Engineer: The target is dihydroneopterin aldolase from Rhodospirillaceae, an enzyme of folate synthesis. The site is a stretch of helices and neighbouring loops, which a 63-residue minibinder meets with two helices of its own.

Target sequence: MIGAAEMATNNTLLSKDWVLETRIKEELVSTYQVNIKNLMLEMSIGVHPYEKKQKQRVIINLEMSLEYPQSGFSDAIYRKVACYETLINEIKTIIAQGHIILVETFAEKIADLSLLDKRVLEVTVNVEKIDVFDDCDSVGATIKKIRRNKIKNS

Starting binder sequence: MTQPERNAYIVLDFTRPIRDTAEQLAEHVRRGDTTSSKARIFRNFLIDLIEDFADFLREIAAQ

The predicted pose of the binder on its target:
């Protein structure tokens, strides 16, 4: 109490433990977002038996938040930081393997594949079936996954 | 930030995900899995990282 630098906000400003904790809390993780917008694919999907007999159109939207590169953006880093071409190709491979019952599990699979890149902190996947009903534009699901802040054992 | 400092960060921005991806791929290969979705993603991601890193290294060696 007495002998603190000043009476005002001394515990907030002068505590060595507070300064360390504030420094840790003020360590910011800068992020940027990479998107795949309105990827339209034909696929076999749905719970009803008639849906196994024909393909239908789905629209996929994917948003990924990634850690900012320490170097900043450059031609060498920026062009290759998030390889959405690889993700799109793997989505097409999954579709080709056969019938998928639920949009939810399809969206979850896409989210899980996106998170295999450890630089991805958060992903949102939306899958919409656009050929199901005449009286609405689409039906579908959105899956959001956020990487827990876990440090690898190193 | 000077260009040598930026170059050092570029090296780290490549080598960290290369190491992480290679470790994950090695686990799959050890189990005999080279064809699953995860194994294909790790393989292709690693190839892209290594190719881009090699291009960067050639660029700074030419300076």
């Amino acid at each position: 109490m007495i002998g603190a630098a000043e009476m005002a906000t001394n515990n907030t400003l002068l505590s060595k433990d507070w300064v360390l904790e504030t420094r840790i809390k003020e360590e910011l993780v800068s992020t940027y977002q990479v998107n795949i917008k309105n990827l339209m694919l034909e696929m076999s999907i749905g719970v009803h038996p008639y849906e196994k007999k024909q393909k239908q159109r789905v629209i996929i939207n994917l948003e990924m938040s990634l850690e900012y590169p320490q170097s900043g953006f450059s031609d060498a880093i920026y062009r290759k930081v998030a390889c959405y071409e690889t993700l799109i190709n793997e989505i097409k491979t999954i579709i080709a393997q056969g019938h998928i019952i639920l949009v939810e599990t399809f969206a979850e699979k896409i989210a899980d594949l996106s998170l295999l890149d450890k630089r991805v902190l958060e992903v949102t996947v939306n899958v919409e079936k656009i050929d199901v009903f005449d009286d609405c534009d689409s039906v579908g699901a959105t899956i959001k996954k956020i990487r827990r802040n876990k440090i690898k054992n190193s | 930030m000077t260009q040598p400092e930026r170059n050092a960060y570029i090296v780290l921005d490549f080598t960290r995900p290369i190491r992480d991806t290679a470790e994950q791929l090695a686990e799959h290969v050890r189990r005999g899995d080279t064809t699953s979705s995860k194994a294909r993603i790790f393989r292709n991601f690693l190839i892209d990282l290594i190719e881009d890193f090699a291009d960067f290294l050639r660029e700074i060696a030419a300076q």

Analyst: Every structure and outcome here comes from computational prediction, with no binding measured. Each candidate is built on the best design so far and compared with it.

Engineer: The first candidate changes phenylalanine 14 to methionine and leucine 49 to glutamine. Phe14, in the binder's first helix, rests against target Ile77, while Leu49, in its second, only grazes target Arg119. What happens?

Analyst: The pair is predicted to impair binding, so the starting design stays. The binder has no reliable placement from which to read new contacts. Losing a rigid ring or making a hydrophobic position polar could each be costly, but the effects can't be separated.

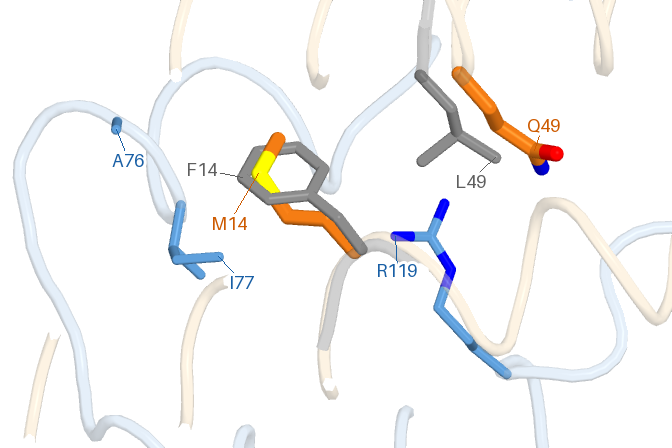
Phenylalanine 14 to methionine and leucine 49 to glutamine, with old side chains gray, new ones orange, and target Ala76, Ile77 and Arg119 blue. The close-ups each come from a single predicted structure, whose polar contacts are dashed; the description keeps to bonds found in a majority of the models.

Engineer: What about arginine 6 to lysine with arginine 40 to glutamine? Arg6, in the first helix, hydrogen-bonds to the backbone of target Ser71, and Arg40, in the second, forms a salt bridge with target Glu90.

Analyst: Together they are predicted to impair binding and are dropped. Where the binder sits becomes uncertain. Glutamine can't form a salt bridge and lysine has a shorter reach than arginine, so either might contribute.

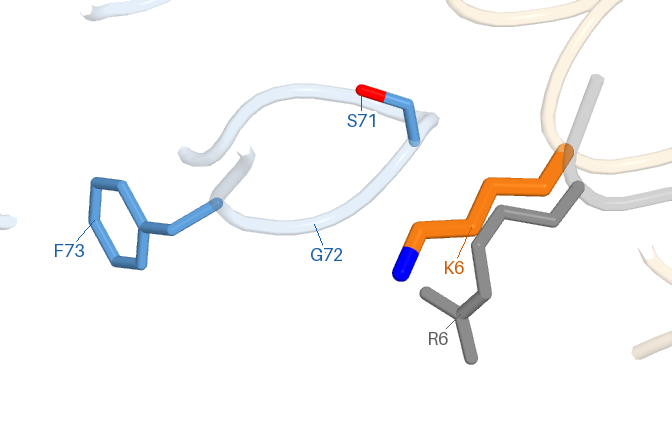
Arginine 6 to lysine, beside target Ser71, Gly72 and Phe73.

Engineer: And arginine 6 to glutamine alone, at that same bond to the target's Ser71 backbone?

Analyst: Predicted binding is about the same, and Arg6 stays. Gln6 only brushes target Ser71 and Ser74, which suggests the backbone hydrogen bond adds little.

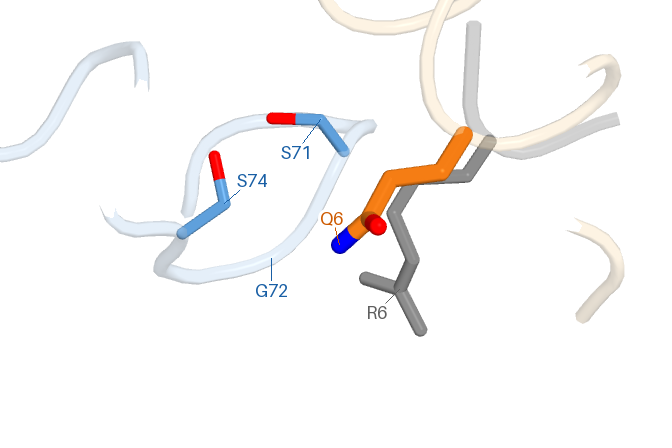
Arginine 6 to glutamine, near target Ser71, Gly72 and Ser74.

Engineer: A turn along the helix, binder Tyr9 lies against target Gln70 and Ser71. How does tyrosine 9 to alanine fare?

Analyst: It leaves predicted binding essentially unchanged and isn't adopted. Ala9 still touches both residues, although binder Arg6 loses its hydrogen bond. The large ring appears unnecessary for meeting this loop.

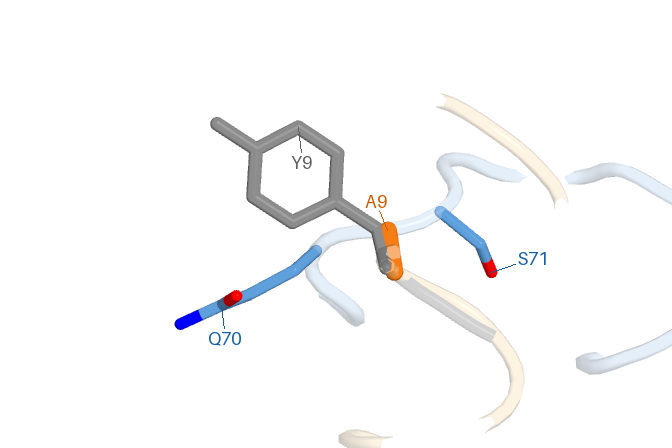
Tyrosine 9 to alanine, with target Gln70 and Ser71.

Engineer: In the second helix, Lys38 leans on target Leu116. What does lysine 38 to isoleucine do?

Analyst: It is predicted to impair binding severely, so lysine stays. No dependable arrangement of the complex emerges. Lysine can lay its flexible carbon chain against a leucine while keeping its charge in water, and a short, branched isoleucine may fit that role poorly.

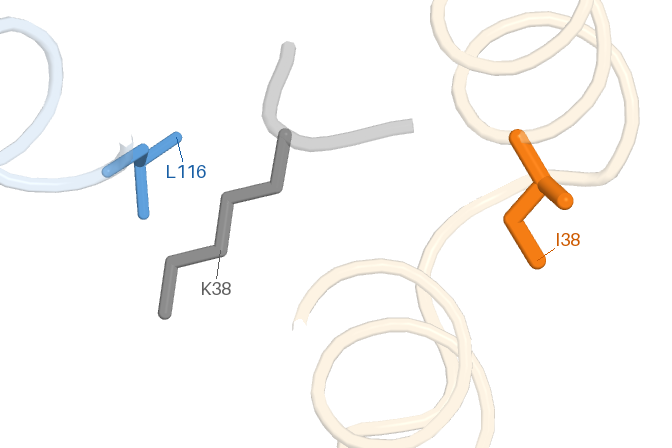
Lysine 38 to isoleucine, overlaid on the earlier design's pose beside target Leu116.

Engineer: Further along that helix, Asp52 touches target Lys80. What follows from aspartate 52 to asparagine?

Analyst: This change is predicted to impair binding and is set aside. Asparagine keeps the size but removes a negative charge near the target's lysine. That might matter, though without a trustworthy placement the cause stays open.

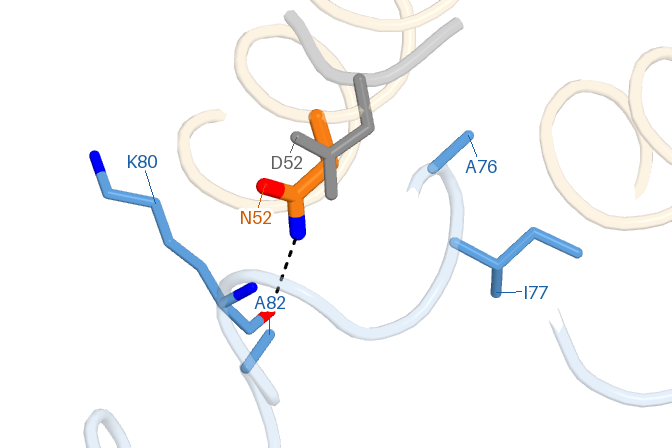
Aspartate 52 to asparagine, near target Ile77, Lys80 and Ala82.

Engineer: Binder Ser37, also in the second helix, touches target Glu90 and hydrogen-bonds to it. How about serine 37 to glutamine?

Analyst: Predicted binding holds level, so serine remains. Gln37 bonds to both the side chain and backbone of target Glu90 and reaches target Ile94 and Leu113. Binder Ile41 also picks up that leucine, while binder Asp52 leaves target Lys80. The added contacts bring no evident net benefit.

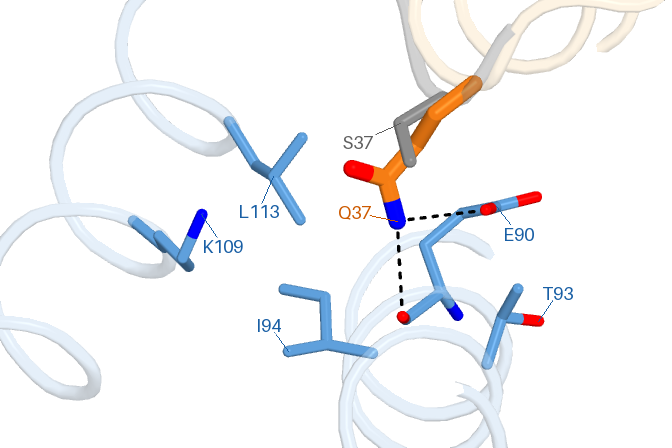
Serine 37 to glutamine, among target Glu90, Ile94 and Leu113.

Engineer: And serine 37 to lysine, replacing the same partner of target Glu90?

Analyst: Lysine is predicted to impair binding greatly and isn't kept. The binder's position can't be trusted. One might expect a salt bridge, but the target's nearby Lys109 and hydrophobic residues may make this a poor place for a positive charge.

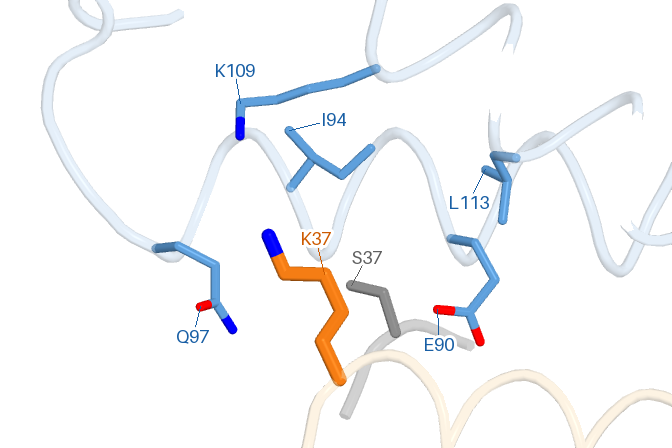
Serine 37 to lysine, with target Glu90, Ile94, Lys109 and Leu113.

Engineer: Back at the contact with target Lys80, what does aspartate 52 to glutamate give?

Analyst: It is predicted to impair binding, and aspartate stays. The complex is again poorly defined. Glutamate keeps the charge and adds a carbon, so charge alone can't explain this position, and size or shape may count.

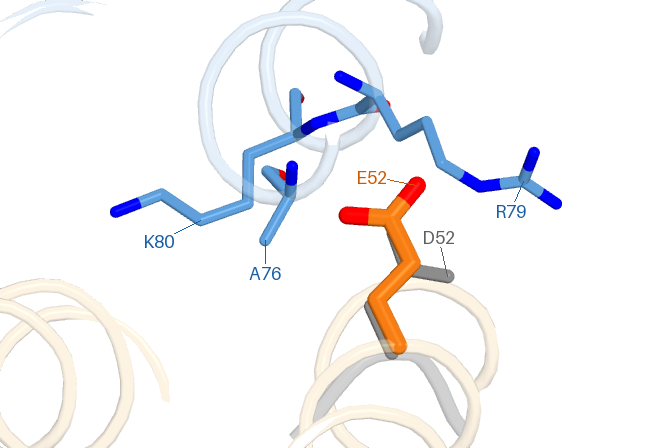
Aspartate 52 to glutamate, near target Ala76, Arg79 and Lys80.

Engineer: Next is phenylalanine 14 to isoleucine, where the ring rests on target Ile77. What is the result?

Analyst: There is no real difference in predicted binding, and Phe14 is retained. Ile14 still meets target Ile77, though binder Arg16 loses its hydrogen bond to target Gln70 and binder Asp52 its contact with target Lys80. A branched hydrophobic side chain seems able to stand in for the ring.

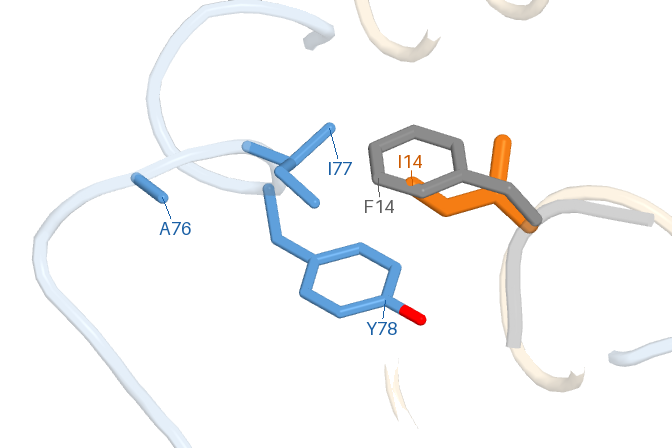
Phenylalanine 14 to isoleucine, beside target Ala76, Ile77 and Tyr78.

Engineer: Asp20, in the binder's first helix, makes no consistent contact with the target. What about aspartate 20 to isoleucine?

Analyst: That is predicted to impair binding sharply and is discarded. There is no credible placement, and the contacts don't explain the loss. Longer-range attraction to target lysines such as Lys118 is one possible role for the aspartate.

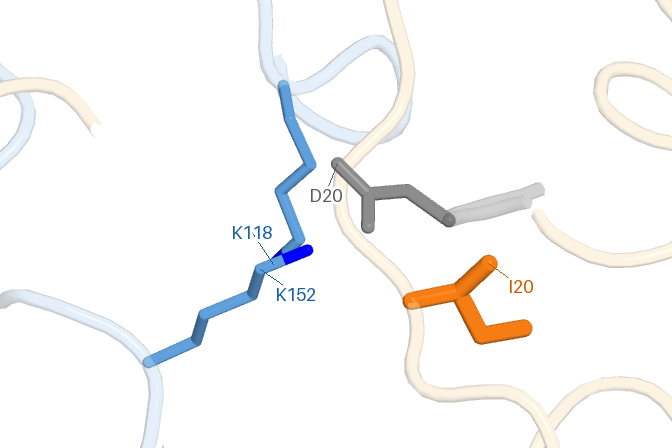
Aspartate 20 to isoleucine, overlaid on the earlier design's pose near target Lys118 and Lys152.

Engineer: Now aspartate 13 to isoleucine with arginine 40 to histidine. Asp13, in the first helix, sits against target Pro69 and Gln70, hydrogen-bonding to the target's backbone at Gln70 and Ser71 and to that serine's side chain. Binder Arg40 pairs with target Glu90.

Analyst: This candidate is predicted to impair binding heavily, so the starting design still stands. The binder finds no settled position. Isoleucine's side chain can't hydrogen-bond to the loop, and histidine is shorter than arginine and mostly neutral. Either or both could be responsible.

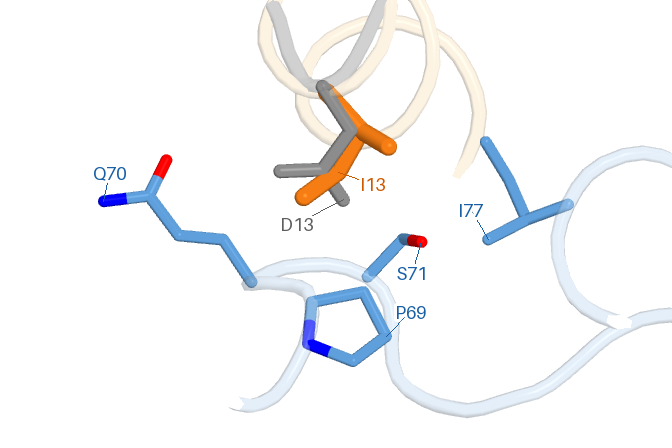
Aspartate 13 to isoleucine, overlaid on the earlier design's pose with target Pro69, Gln70 and Ser71.

Engineer: Ile41, in the binder's second helix, nestles against target Thr86, Leu87, Glu90 and Leu116. How does isoleucine 41 to phenylalanine do?

Analyst: It is predicted to improve binding and becomes the best design so far. Phe41 keeps target Thr86, Leu87 and Leu116 and adds target Cys83 and Leu113. Target Glu90 now lies against binder Arg40 instead of binder residues 37 and 41. The larger ring probably fills this mostly hydrophobic patch more completely.

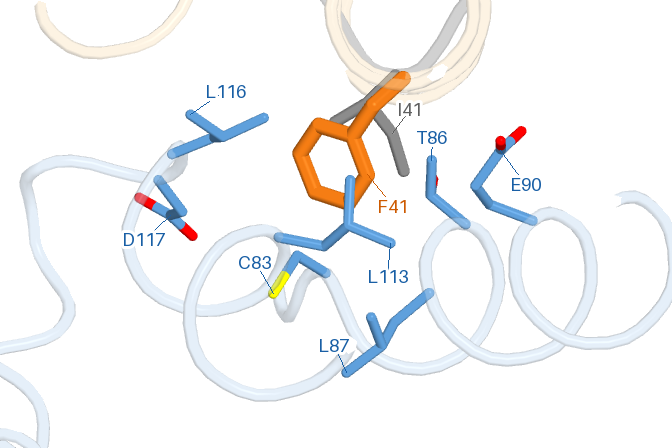
Isoleucine 41 to phenylalanine, among target Cys83, Thr86, Leu87, Leu113 and Leu116.

Engineer: With Phe41 in place, take aspartate 52 to serine and phenylalanine 56 to alanine, both in the second helix. Asp52 touches target Lys80, and Phe56 has no lasting target contact.

Analyst: The pair is predicted to improve binding, and both changes carry forward. Neither new residue holds a contact with the target, so the contacts offer no explanation. Less bulk at this end of the helix may help, but neither change can take the credit alone.

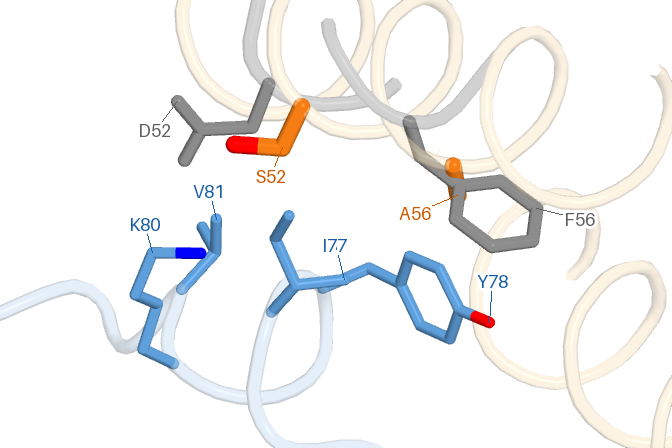
Aspartate 52 to serine and phenylalanine 56 to alanine, near target Ile77, Tyr78, Lys80 and Val81.

Engineer: In the first helix, Ile10 rests on target Ser71. What comes of isoleucine 10 to lysine?

Analyst: The change is predicted to impair binding, so Ile10 stays. Lys10 hardly reaches target Ser71. Binder Phe14 gains target Val81, but binder Glu59 comes close to the similarly charged target Asp75. Looser packing on the loop and that repulsion are plausible causes.

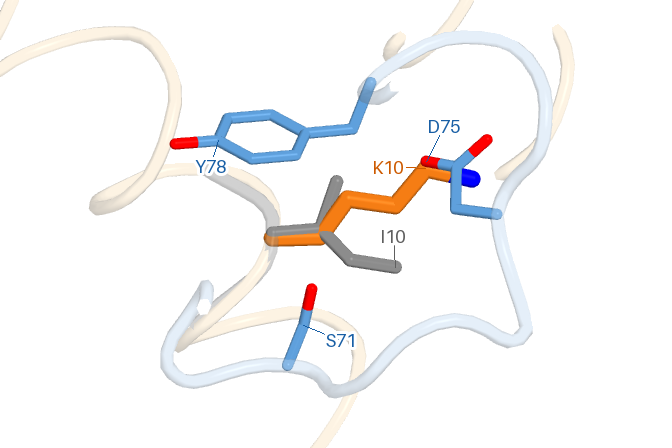
Isoleucine 10 to lysine, with target Ser71, Asp75 and Tyr78.

Engineer: What about aspartate 13 to glutamate with phenylalanine 45 to leucine? Asp13 has its hydrogen bonds to target Gln70 and Ser71, and Phe45, in the second helix, now touches target Cys83 and Asp117.

Analyst: These are predicted to impair binding, and neither is kept. Glu13 preserves the loop bonds and adds one to target Tyr78, while Leu45 retains only target Asp117. Binder Phe41 also loses target Cys83, and binder Arg16 its bond to target Gln70. Those losses may outweigh both the new bond and the easing of a repulsion between binder Asp48 and target Glu85, though each change's share is unknown.

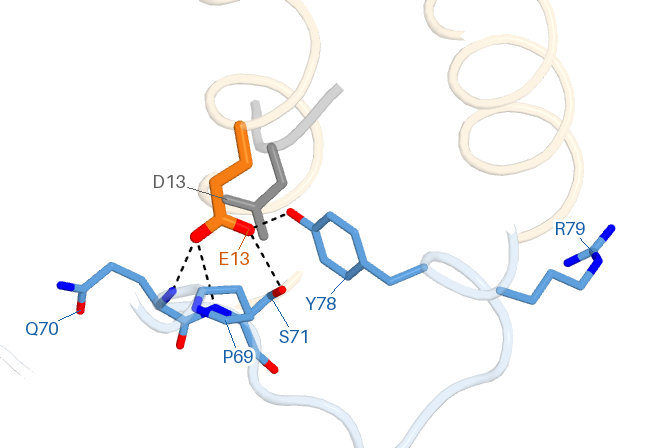
Aspartate 13 to glutamate, beside target Pro69, Gln70, Ser71 and Tyr78.

Engineer: Another candidate pairs isoleucine 10 to leucine with glutamine 24 to tyrosine, both in the first helix. Ile10 meets target Ser71, and Gln24 just skims target Lys118.

Analyst: It is predicted to impair binding markedly and is dropped. Leu10 touches target Ser71 and Ile77, and Tyr24 lies along target Lys118 and hydrogen-bonds to it. Binder Phe41 again loses target Cys83, but the contacts, several of them new, don't account for so large a decline.

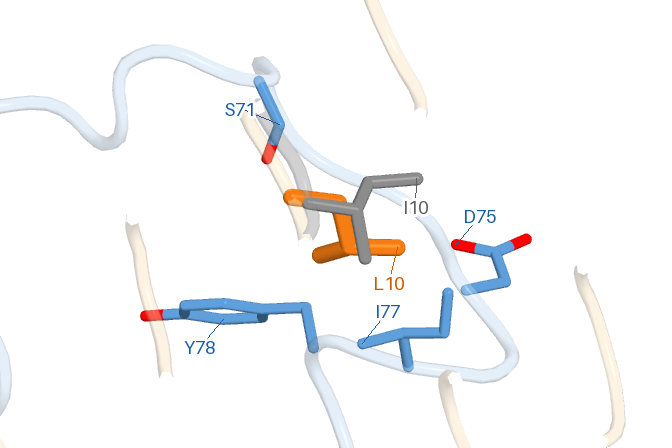
Isoleucine 10 to leucine, near target Ser71, Asp75, Ile77 and Tyr78.

Engineer: Phe42, in the binder's second helix, presses on target Leu116. What does phenylalanine 42 to leucine do?

Analyst: This is predicted to improve binding, and it is kept. Leu42 still touches target Leu116, while binder Ser37 gains target Ile94 and binder Phe41 gains target Glu90. A smaller side chain next to Phe41 may let the helix settle more snugly.

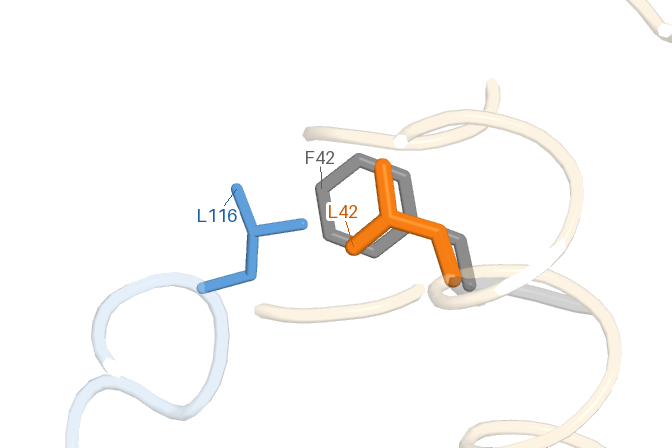
Phenylalanine 42 to leucine, beside target Leu116.

Engineer: Which design is best overall?

Analyst: The one combining isoleucine 41 to phenylalanine, phenylalanine 42 to leucine, aspartate 52 to serine and phenylalanine 56 to alanine. Together these are predicted to improve binding greatly over the start, and the interface is modelled with confidence.

Its sequence is: MTQPERNAYIVLDFTRPIRDTAEQLAEHVRRGDTTSSKARFLRNFLIDLIESFADALREIAAQ

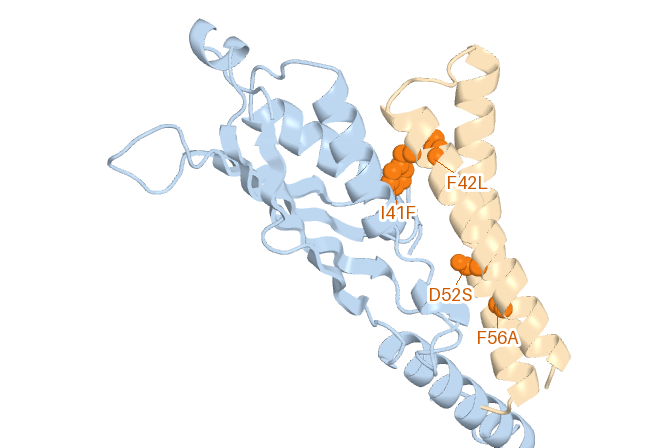
The whole final complex, with the target pale blue, the binder pale orange and side chains that differ from the start as orange spheres.

Engineer: So what does this target want from a binder?

Analyst: The predictions favor a hydrophobic centre on the second helix, with an aromatic ring at 41 against target Thr86, Leu87, Leu113 and Leu116. Beside it, binder Leu42 and Lys38 cover target Leu116, and binder Phe45 meets target Cys83 and Asp117. Polar side chains line the edge, with binder Ser37 and Arg40 engaging target Glu90 and binder Asp48 bonding to target Thr86.

On the first helix, the favored design holds the target's Pro69 to Ser71 loop through hydrogen bonds from Asp13 and Arg16, with Ile10 alongside, and sets a hydrophobic residue at 14 on target Ile77. Positions 6 and 9 appear more forgiving, and small side chains at 52 and 56 are favored as a pair.

The predictions argue against lysine at 10 or 37, isoleucine at 20 or 38, and asparagine or glutamate at 52. Replacements at 13, 24, 40, 45 and 49 fare poorly too, but appear only in pairs, so that warning is less certain. Extra contacts alone are a poor guide, since a candidate can gain them while predicted binding stays level or falls.